# Shaping a Minibinder Against Blc

Let us begin with a phenylalanine. It sat on a loop of our target, the bacterial outer membrane lipoprotein Blc, and side chains from two helices of a 69-residue minibinder gathered around its ring.

Here is the target: MLAVGALLALACGGAPSSPPQSTVPRVDLGRYAGTWYEIASFPMYFQRGCVATTATYTPRGDGKIGVRNRCLDESFDGEERSVDGIAWPLDETNAKLAVQFFWPFTGDYWVIALDPDYRWAVVGHPERDYLWILSRTPQIDAALYDELVGRARAQGYDVSRLRRTPQPER

And here is the starting binder: MKRKLTREEFEEIVRVRLKELFERRKKEGKSVSKEIPMFANYHIMLAGMFGLDADEANEVFFEVYEEVR

Predicted complex (target, then binder):
């Protein structure tokens, strides 16, 4: 159990060492549901063997959300790999969620930018060590990509860490 | 069938990535403790996607974390 990590966060009561980051004021989880293509992210893992990465969010009816992350191994013709997890909102805005794939660990999932028509999203983390650019389509225009990167930069993210995720042309 | 990620491969990857996290957070003047749950959650998720048992991945993570912290 990682109670120590959670206790340290609470015990510090912390004044942040950088400006507070803002999330969107509200997320409609029903509209946020479904499949999102990963356009770019801060890679934290060892292998760059995942391509065509997606996350699918499915409301469960108990207020929680089923999470399925999927990718293709090494190439667009590769074997599908997937893992299931669960997420839940941390407040009434639904813009801050906890995500868990394996007990006892959880991670913070902060929606820091969201298209009014739910066609793209930028997801971060309170410490700014994680960043995802998500889209309903596997490709987005270069101008849109540059704008989303600019929004993340304005929120204090080191965008030089972003890496584009290979996605099919469709 | 694709080759599974071995325990030893995962151990080395976690070691490298934790050291990188520590170095980055030190350069930024930030503590690592708030990031450990998310780091673990994400890397164990990826180990599972590549065929390493989740309980074993969890054990490896704790072992390496205690080694390098």
């Amino acid at each position: 159990m990682l109670a120590v990590g959670a206790l340290l966060a609470l015990a510090c009561g912390g004044a942040p060492s950088s400006p507070p980051q803002s999330t969107v004021p509200r997320v409609d989880l029903g509209r946020y549901a479904g499949t999102w293509y990963e356009i770019a992210s801060f890679p934290m893992y060892f292998q760059r063997g995942c391509v065509a990465t997606t996350a699918t969010y499915t409301p469960r009816g108990d207020g929680k959300i089923g999470v399925r992350n999927r990718c293709l191994d090494e190439s667009f013709d590769g074997e599908e790999r997937s893992v299931d997890g669960i997420a839940w909102p941390l407040d009434e805005t639904n813009a801050k969620l906890a995500v868990q794939f394996f007990w006892p660990f959880t991670g913070d999932y902060w929606v820091i930018a969201l298209d009014p028509d739910y066609r793209w999203a930028v997801v971060g983390h309170p410490e700014r060590d994680y960043l995802w650019i998500l889209s309903r389509t596997p490709q987005i225009d270069a101008a849109l990509y540059d704008e989303l990167v600019g929004r993340a930069r304005a929120q204090g993210y080191d965008v030089s860490r972003l890496r584009r995720t290979p996605q099919p042309e469709r | 069938m694709k080759r599974k990620l071995t325990r030893e491969e995962f151990e080395e990857i976690v070691r490298v990535r934790l050291k990188e996290l520590f170095e980055r957070r030190k350069k930024e003047g930030k503590s690592v403790s708030k990031e450990i749950p998310m780091f673990a959650n994400y890397h164990i998720m990826l180990a599972g996607m590549f065929g390493l048992d989740a309980d074993e991945a969890n054990e490896v993570f704790f072992e390496v974390y205690e080694e390098v912290r």

That target residue was Phe105, and it met the binder's second and third helices. The first helix lay against the target's Tyr45 and Phe46 and reached its acidic Glu127 and Asp129.

Each round placed mutations on the best binder so far, which I will call the working design. The structures and binding effects were all computed, never measured, and may be mistaken.

## Round 1: R24V, N41H and Y42F

Where R24V, N41H and Y42F were made, predicted affinity fell steeply. The binder's Arg24 had formed a salt bridge with target Asp129, its Asn41 had hydrogen-bonded to the target backbone at Val99 and Phe101, and its Tyr42 had rested against target Met44 and Trp132. The variant could not be placed reliably. Perhaps histidine failed to reproduce the amide's bonds, although any of these mutations could have been responsible.

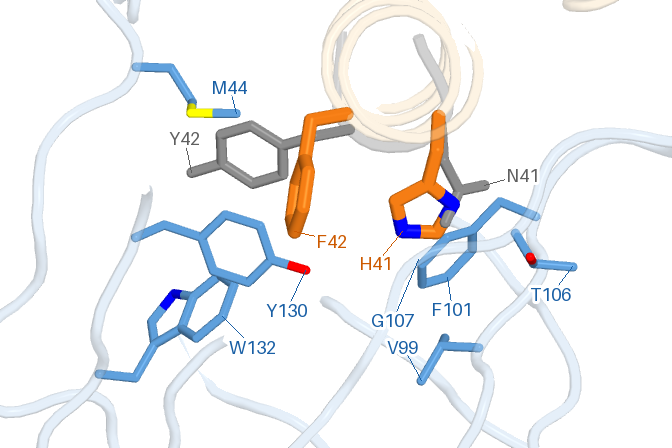
N41H and Y42F, with old side chains gray and new ones orange, among blue target residues including Met44, Val99, Phe101 and Trp132. Throughout, dashed lines are the polar contacts of just the one model drawn; a bond that most other predictions lack is treated as absent in the text.

## Round 2: R17N, F39H and A54P

When the binder took on R17N, F39H and A54P, its predicted engagement was greatly enhanced. On the first helix, Arg17 had simply leaned on target Tyr45; asparagine added a hydrogen bond to that residue's backbone and reached target Met44. On the second, Phe39 had bonded to target Tyr130 through its own backbone, whereas histidine both hydrogen-bonded and packed there. On the third, proline kept alanine's contact with target Phe102.

Better polar pairing plausibly outweighed losses elsewhere, including binder Phe10's contact with target Phe46. All three mutations entered the working design.

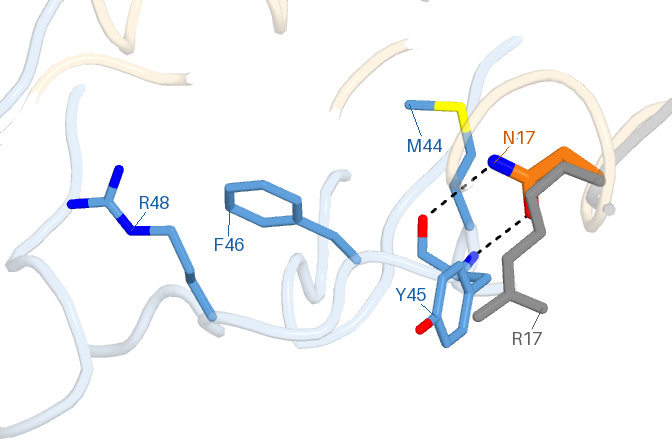
R17N beside target Met44, Tyr45, Phe46 and Arg48.

## Round 3: E12D and R25L

For E12D and R25L, modelled affinity was compromised. Binder position 12 only grazed the target with either acid. Farther along the first helix, Arg25 had made a salt bridge with target Asp129, which leucine scarcely reached. Losing that charge pair seemed the likelier cost, even though binder His39 gained a hydrogen bond to the same aspartate.

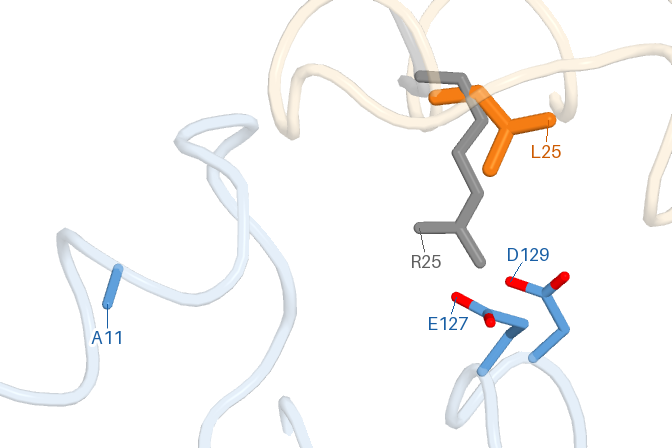
R25L near target Glu127 and Asp129.

## Round 4: K30V and I44M

K30V and I44M gave what was expected to be a far poorer binder than the working design. Lys30, on a binder loop, had held no lasting contact, while Ile44 on the second helix had nestled against target Phe102 and Phe105. A flexible methionine may have suited those rings less well, but no trustworthy complex emerged to show it.

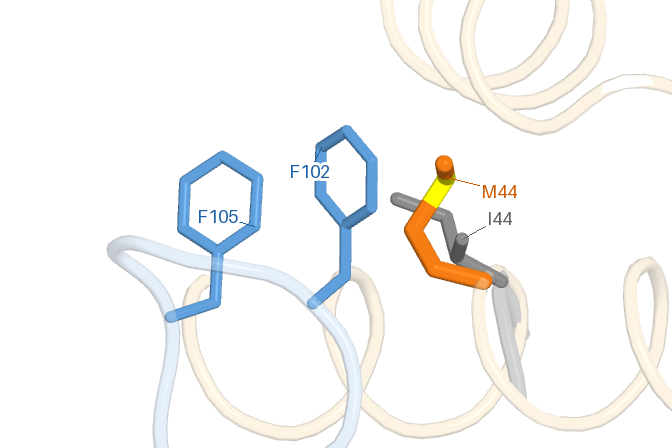
I44M overlaid on the earlier design's pose, with target Phe102 and Phe105.

## Round 5: Y42K

In the presence of Y42K, computed binding appeared enhanced. In the working design, this second-helix tyrosine had lain against target Phe101 and Gly107. Lysine lay against target Met44 and Tyr130 instead, and binder Ile13 picked up target Gln47. Remember that lysine carries a long hydrocarbon stem beneath its charge, which may have fitted here more easily than a rigid ring. Y42K was carried forward.

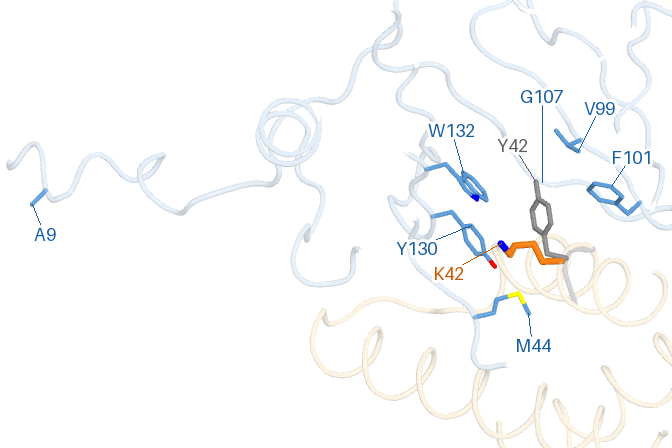
Y42K among target Met44, Phe101, Gly107, Tyr130 and Trp132.

## Round 6: E12F and N17V

Where E12F and N17V were introduced, predicted affinity dropped sharply. The binder's Glu12 had merely brushed target Tyr45, but its Asn17 had bonded to that tyrosine's backbone. Valine's side chain cannot make a hydrogen bond, which made it my main suspect, although the variant's position on Blc was uncertain.

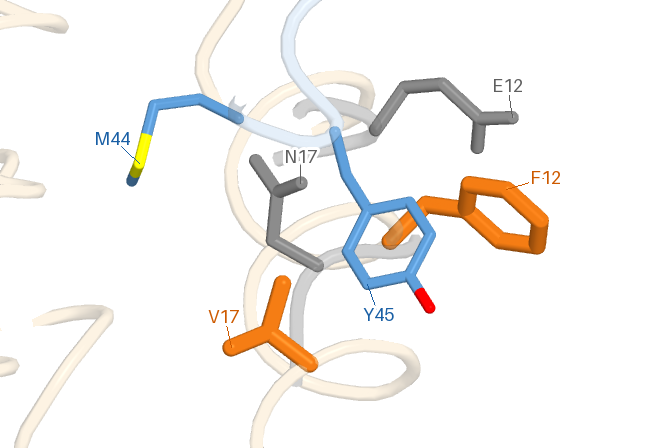
N17V and E12F with target Met44 and Tyr45.

## Round 7: I13F, N41Q and F50I

Once the binder took on I13F, N41Q and F50I, its modelled engagement was severely impaired. Its Ile13 had covered target Tyr45 through Gln47, its Asn41 had bonded to the target backbone at Val99, Phe101 and Phe102, and its Phe50 had filled a patch including target Phe46, Cys50, Cys71 and Arg81. Added bulk, a longer amide or a missing ring could each have spoiled the fit, and there was no dependable structure to decide among them.

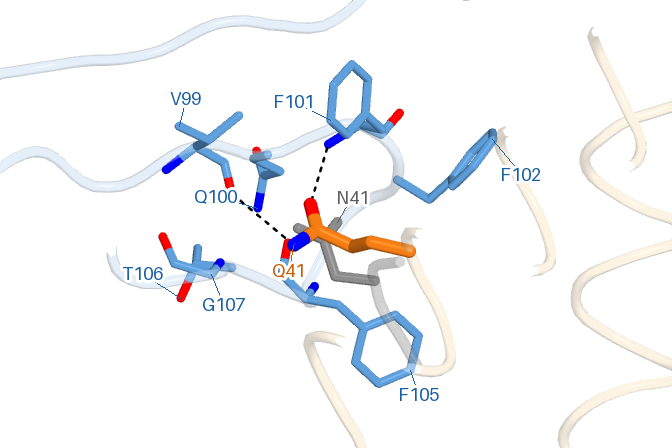
N41Q near target Val99, Phe101, Phe102 and Phe105.

## Round 8: H39M

For H39M, predicted affinity was heavily compromised. The binder's His39 had hydrogen-bonded to target Asp129 and Tyr130 while packing against the tyrosine. With methionine, no convincing bound arrangement appeared. Because this mutation came alone, it suggested that a greasy chain could not replace histidine's polar ring.

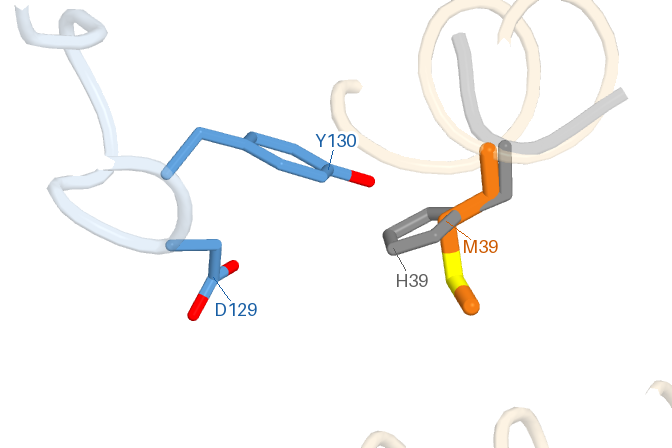
H39M beside target Asp129 and Tyr130.

## Round 9: E12A and P37R

E12A and P37R made a much poorer predicted binder than the working design. Binder Glu12 had been peripheral, whereas Pro37, early in the second helix, had touched target Phe105. Proline often suits both the start of a helix and an aromatic face, so a long, charged arginine may have disturbed either role. The new contacts could not be established.

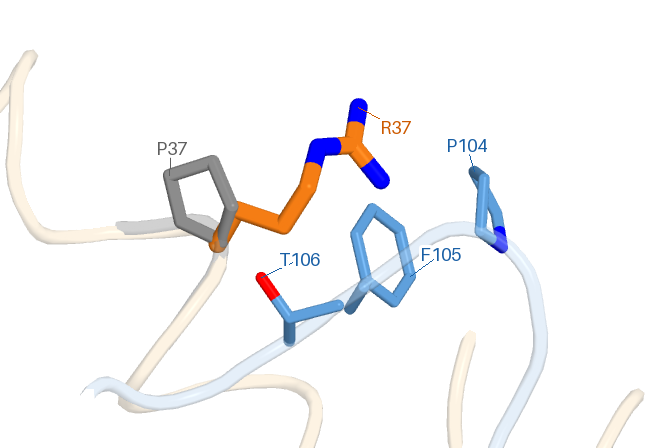
P37R superimposed on the earlier design's pose, with target Pro104, Phe105 and Thr106.

## Round 10: I13S and R25V

With I13S and R25V present, modelled binding appeared greatly diminished. The binder's Ile13 had packed against target Tyr45, Phe46 and Gln47, and its Arg25 had paired with target Glu127 and Asp129. Serine offered little hydrophobic surface and valine no charge, so the first helix may have loosened in both places. The variant found no reliable seat on Blc.

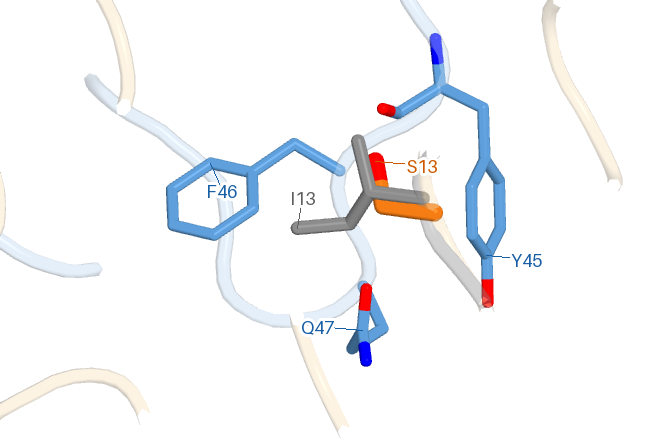
I13S laid onto the earlier design's pose, with target Tyr45, Phe46 and Gln47.

## Round 11: K2T, I13F and V16A

Where K2T, I13F and V16A were made, computed affinity plunged. Near the binder's amino terminus, threonine gave up lysine's contacts with target Glu79, Glu80 and Arg81. On the first helix, phenylalanine kept only target Phe46 among isoleucine's partners, and alanine hardly reached target Tyr45, where valine had packed. Binder Phe50 also lost target Phe46 and Cys71. This whole flank seemed to fit less closely, despite the larger side chain at 13.

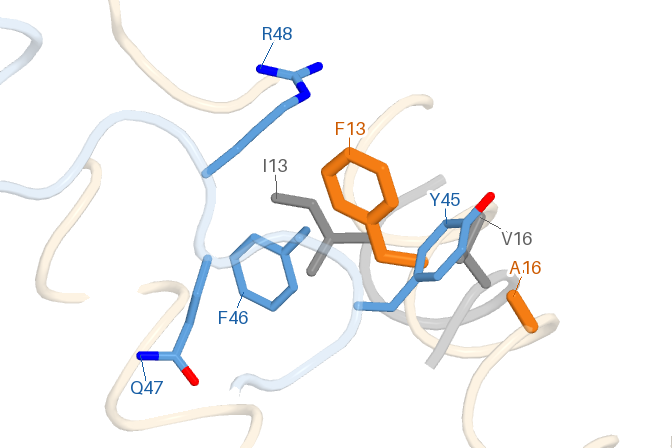
I13F and V16A facing target Tyr45, Phe46, Gln47 and Arg48.

## Round 12: N17I

When the binder took on N17I, its expected engagement was badly impaired. Its Asn17 had packed against target Met44 and Tyr45 and bonded to the latter's backbone; with isoleucine, the complex was left in doubt. Like valine earlier, isoleucine was branched and nonpolar, but here the mutation stood alone, strengthening the case for a small hydrogen-bonding side chain.

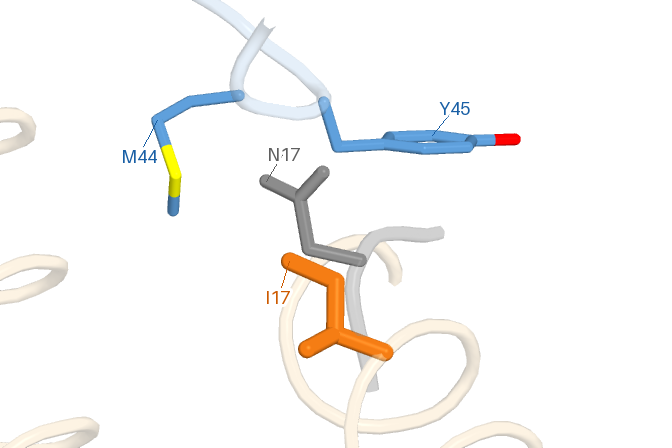
N17I next to target Met44 and Tyr45.

## Round 13: H39Y

For H39Y, computed affinity was severely compromised. Tyrosine still packed against target Tyr130 and also reached target Met44, but histidine's hydrogen bonds to target Asp129 and Tyr130 were gone. Binder Ile13 lost target Gln47 as well. An aromatic ring was apparently not enough, and the placement of histidine's nitrogens probably mattered.

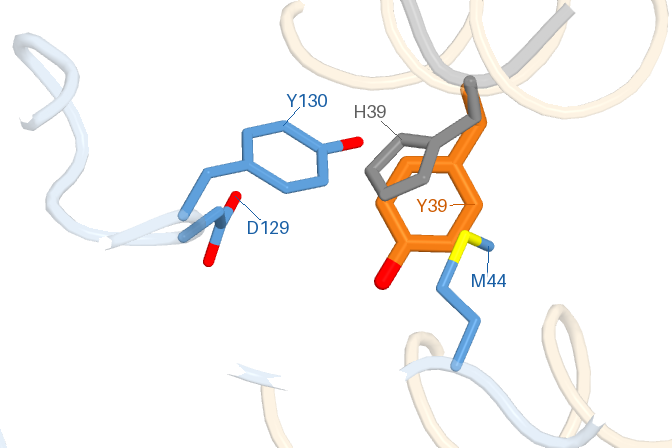
H39Y with target Met44, Asp129 and Tyr130.

## Round 14: P37K and M38K

P37K and M38K yielded a binder predicted to be far weaker than the working design. Its Pro37 had met target Phe105, and its Met38 had tucked against target Gly107, His125 and Tyr130. Burying neighbouring positive charges there could have been costly, though the variant's placement was too uncertain to tell.

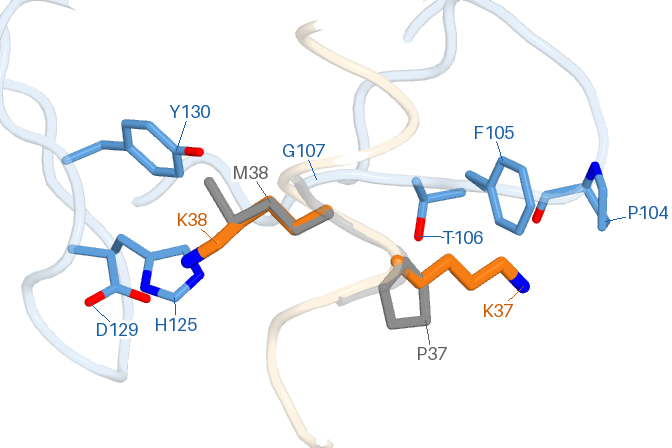
M38K and P37K overlaid on the earlier design's pose, near target Phe105, Gly107, His125 and Tyr130.

## Round 15: R3D and V16L

In the presence of R3D and V16L, predicted binding appeared diminished. Binder position 3 kept its backbone hydrogen bonds to target Arg48 and Arg81. Aspartate relieved the like-charge encounter with target Arg48, but lost a salt bridge to target Glu74 and approached the similarly negative Glu79. At binder position 16, leucine met target Phe46 instead of Tyr45, and binder Ile13 lost target Tyr45 and Gln47. New contacts from binder Asn17 and Glu20 apparently did not compensate.

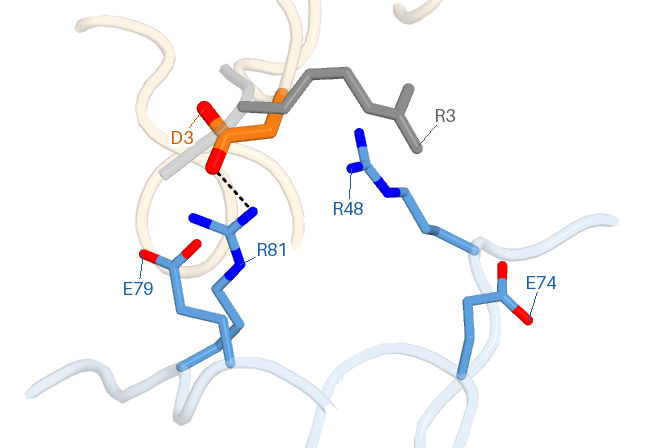
R3D among target Arg48, Glu74, Glu79 and Arg81.

## Round 16: E35D and I44L

Where E35D and I44L were made, predicted affinity climbed. Glu35, on a binder loop, had sat near the target's acidic Glu127 and Asp129. The shorter aspartate stayed near Asp129 but cleared Glu127 and hydrogen-bonded to target His125. Leucine kept isoleucine's contacts with target Phe102 and Phe105. Meanwhile, binder Lys42 gained target Trp132 and binder Met45 lost target Val83. Less repulsion and a new bond offered a plausible explanation, but neither mutation was tested alone. Both were kept.

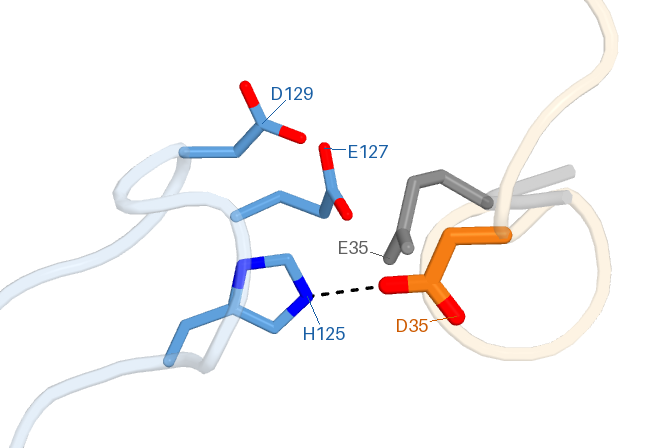
E35D beside target His125, Glu127 and Asp129.

## What Blc asked of a binder

The best design overall carried R17N, E35D, F39H, Y42K, I44L and A54P, and was predicted to bind far better than the start.

Here is its sequence: MKRKLTREEFEEIVRVNLKELFERRKKEGKSVSKDIPMHANKHLMLAGMFGLDPDEANEVFFEVYEEVR

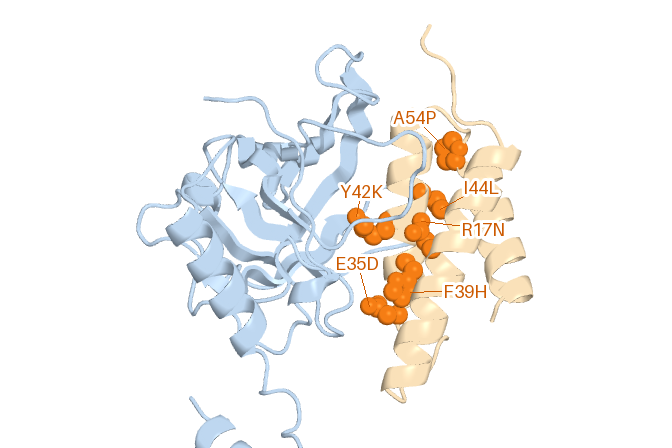
The final complex, with Blc pale blue, the binder pale orange and side chains differing from the start as orange spheres.

So what did the predictions favor? They favored hydrophobic cover for the target's aromatic loops. Binder Ile13, Val16, Leu46 and Phe50 lined the region around target Tyr45 and Phe46, while binder Ala40, Leu44, Pro54 and Phe62 lined the Phe102 and Phe105 loop. The binder's methionines at 38, 45 and 49 extended the packing.

They also favored compact polar groups on the binder, most clearly asparagine at 17 and histidine at 39, and less certainly asparagine at 41. Lysine outperformed tyrosine at 42. Facing the target's acidic loop, the best design held arginine at 25 and a short aspartate at 35.

The clearest things to avoid were a branched hydrophobe at binder position 17 and methionine or tyrosine at 39. More tentatively, since these mutations came in company, the predictions argued against resizing 13 or 16, removing the charge at 25, and placing positive charges at 37 or 38.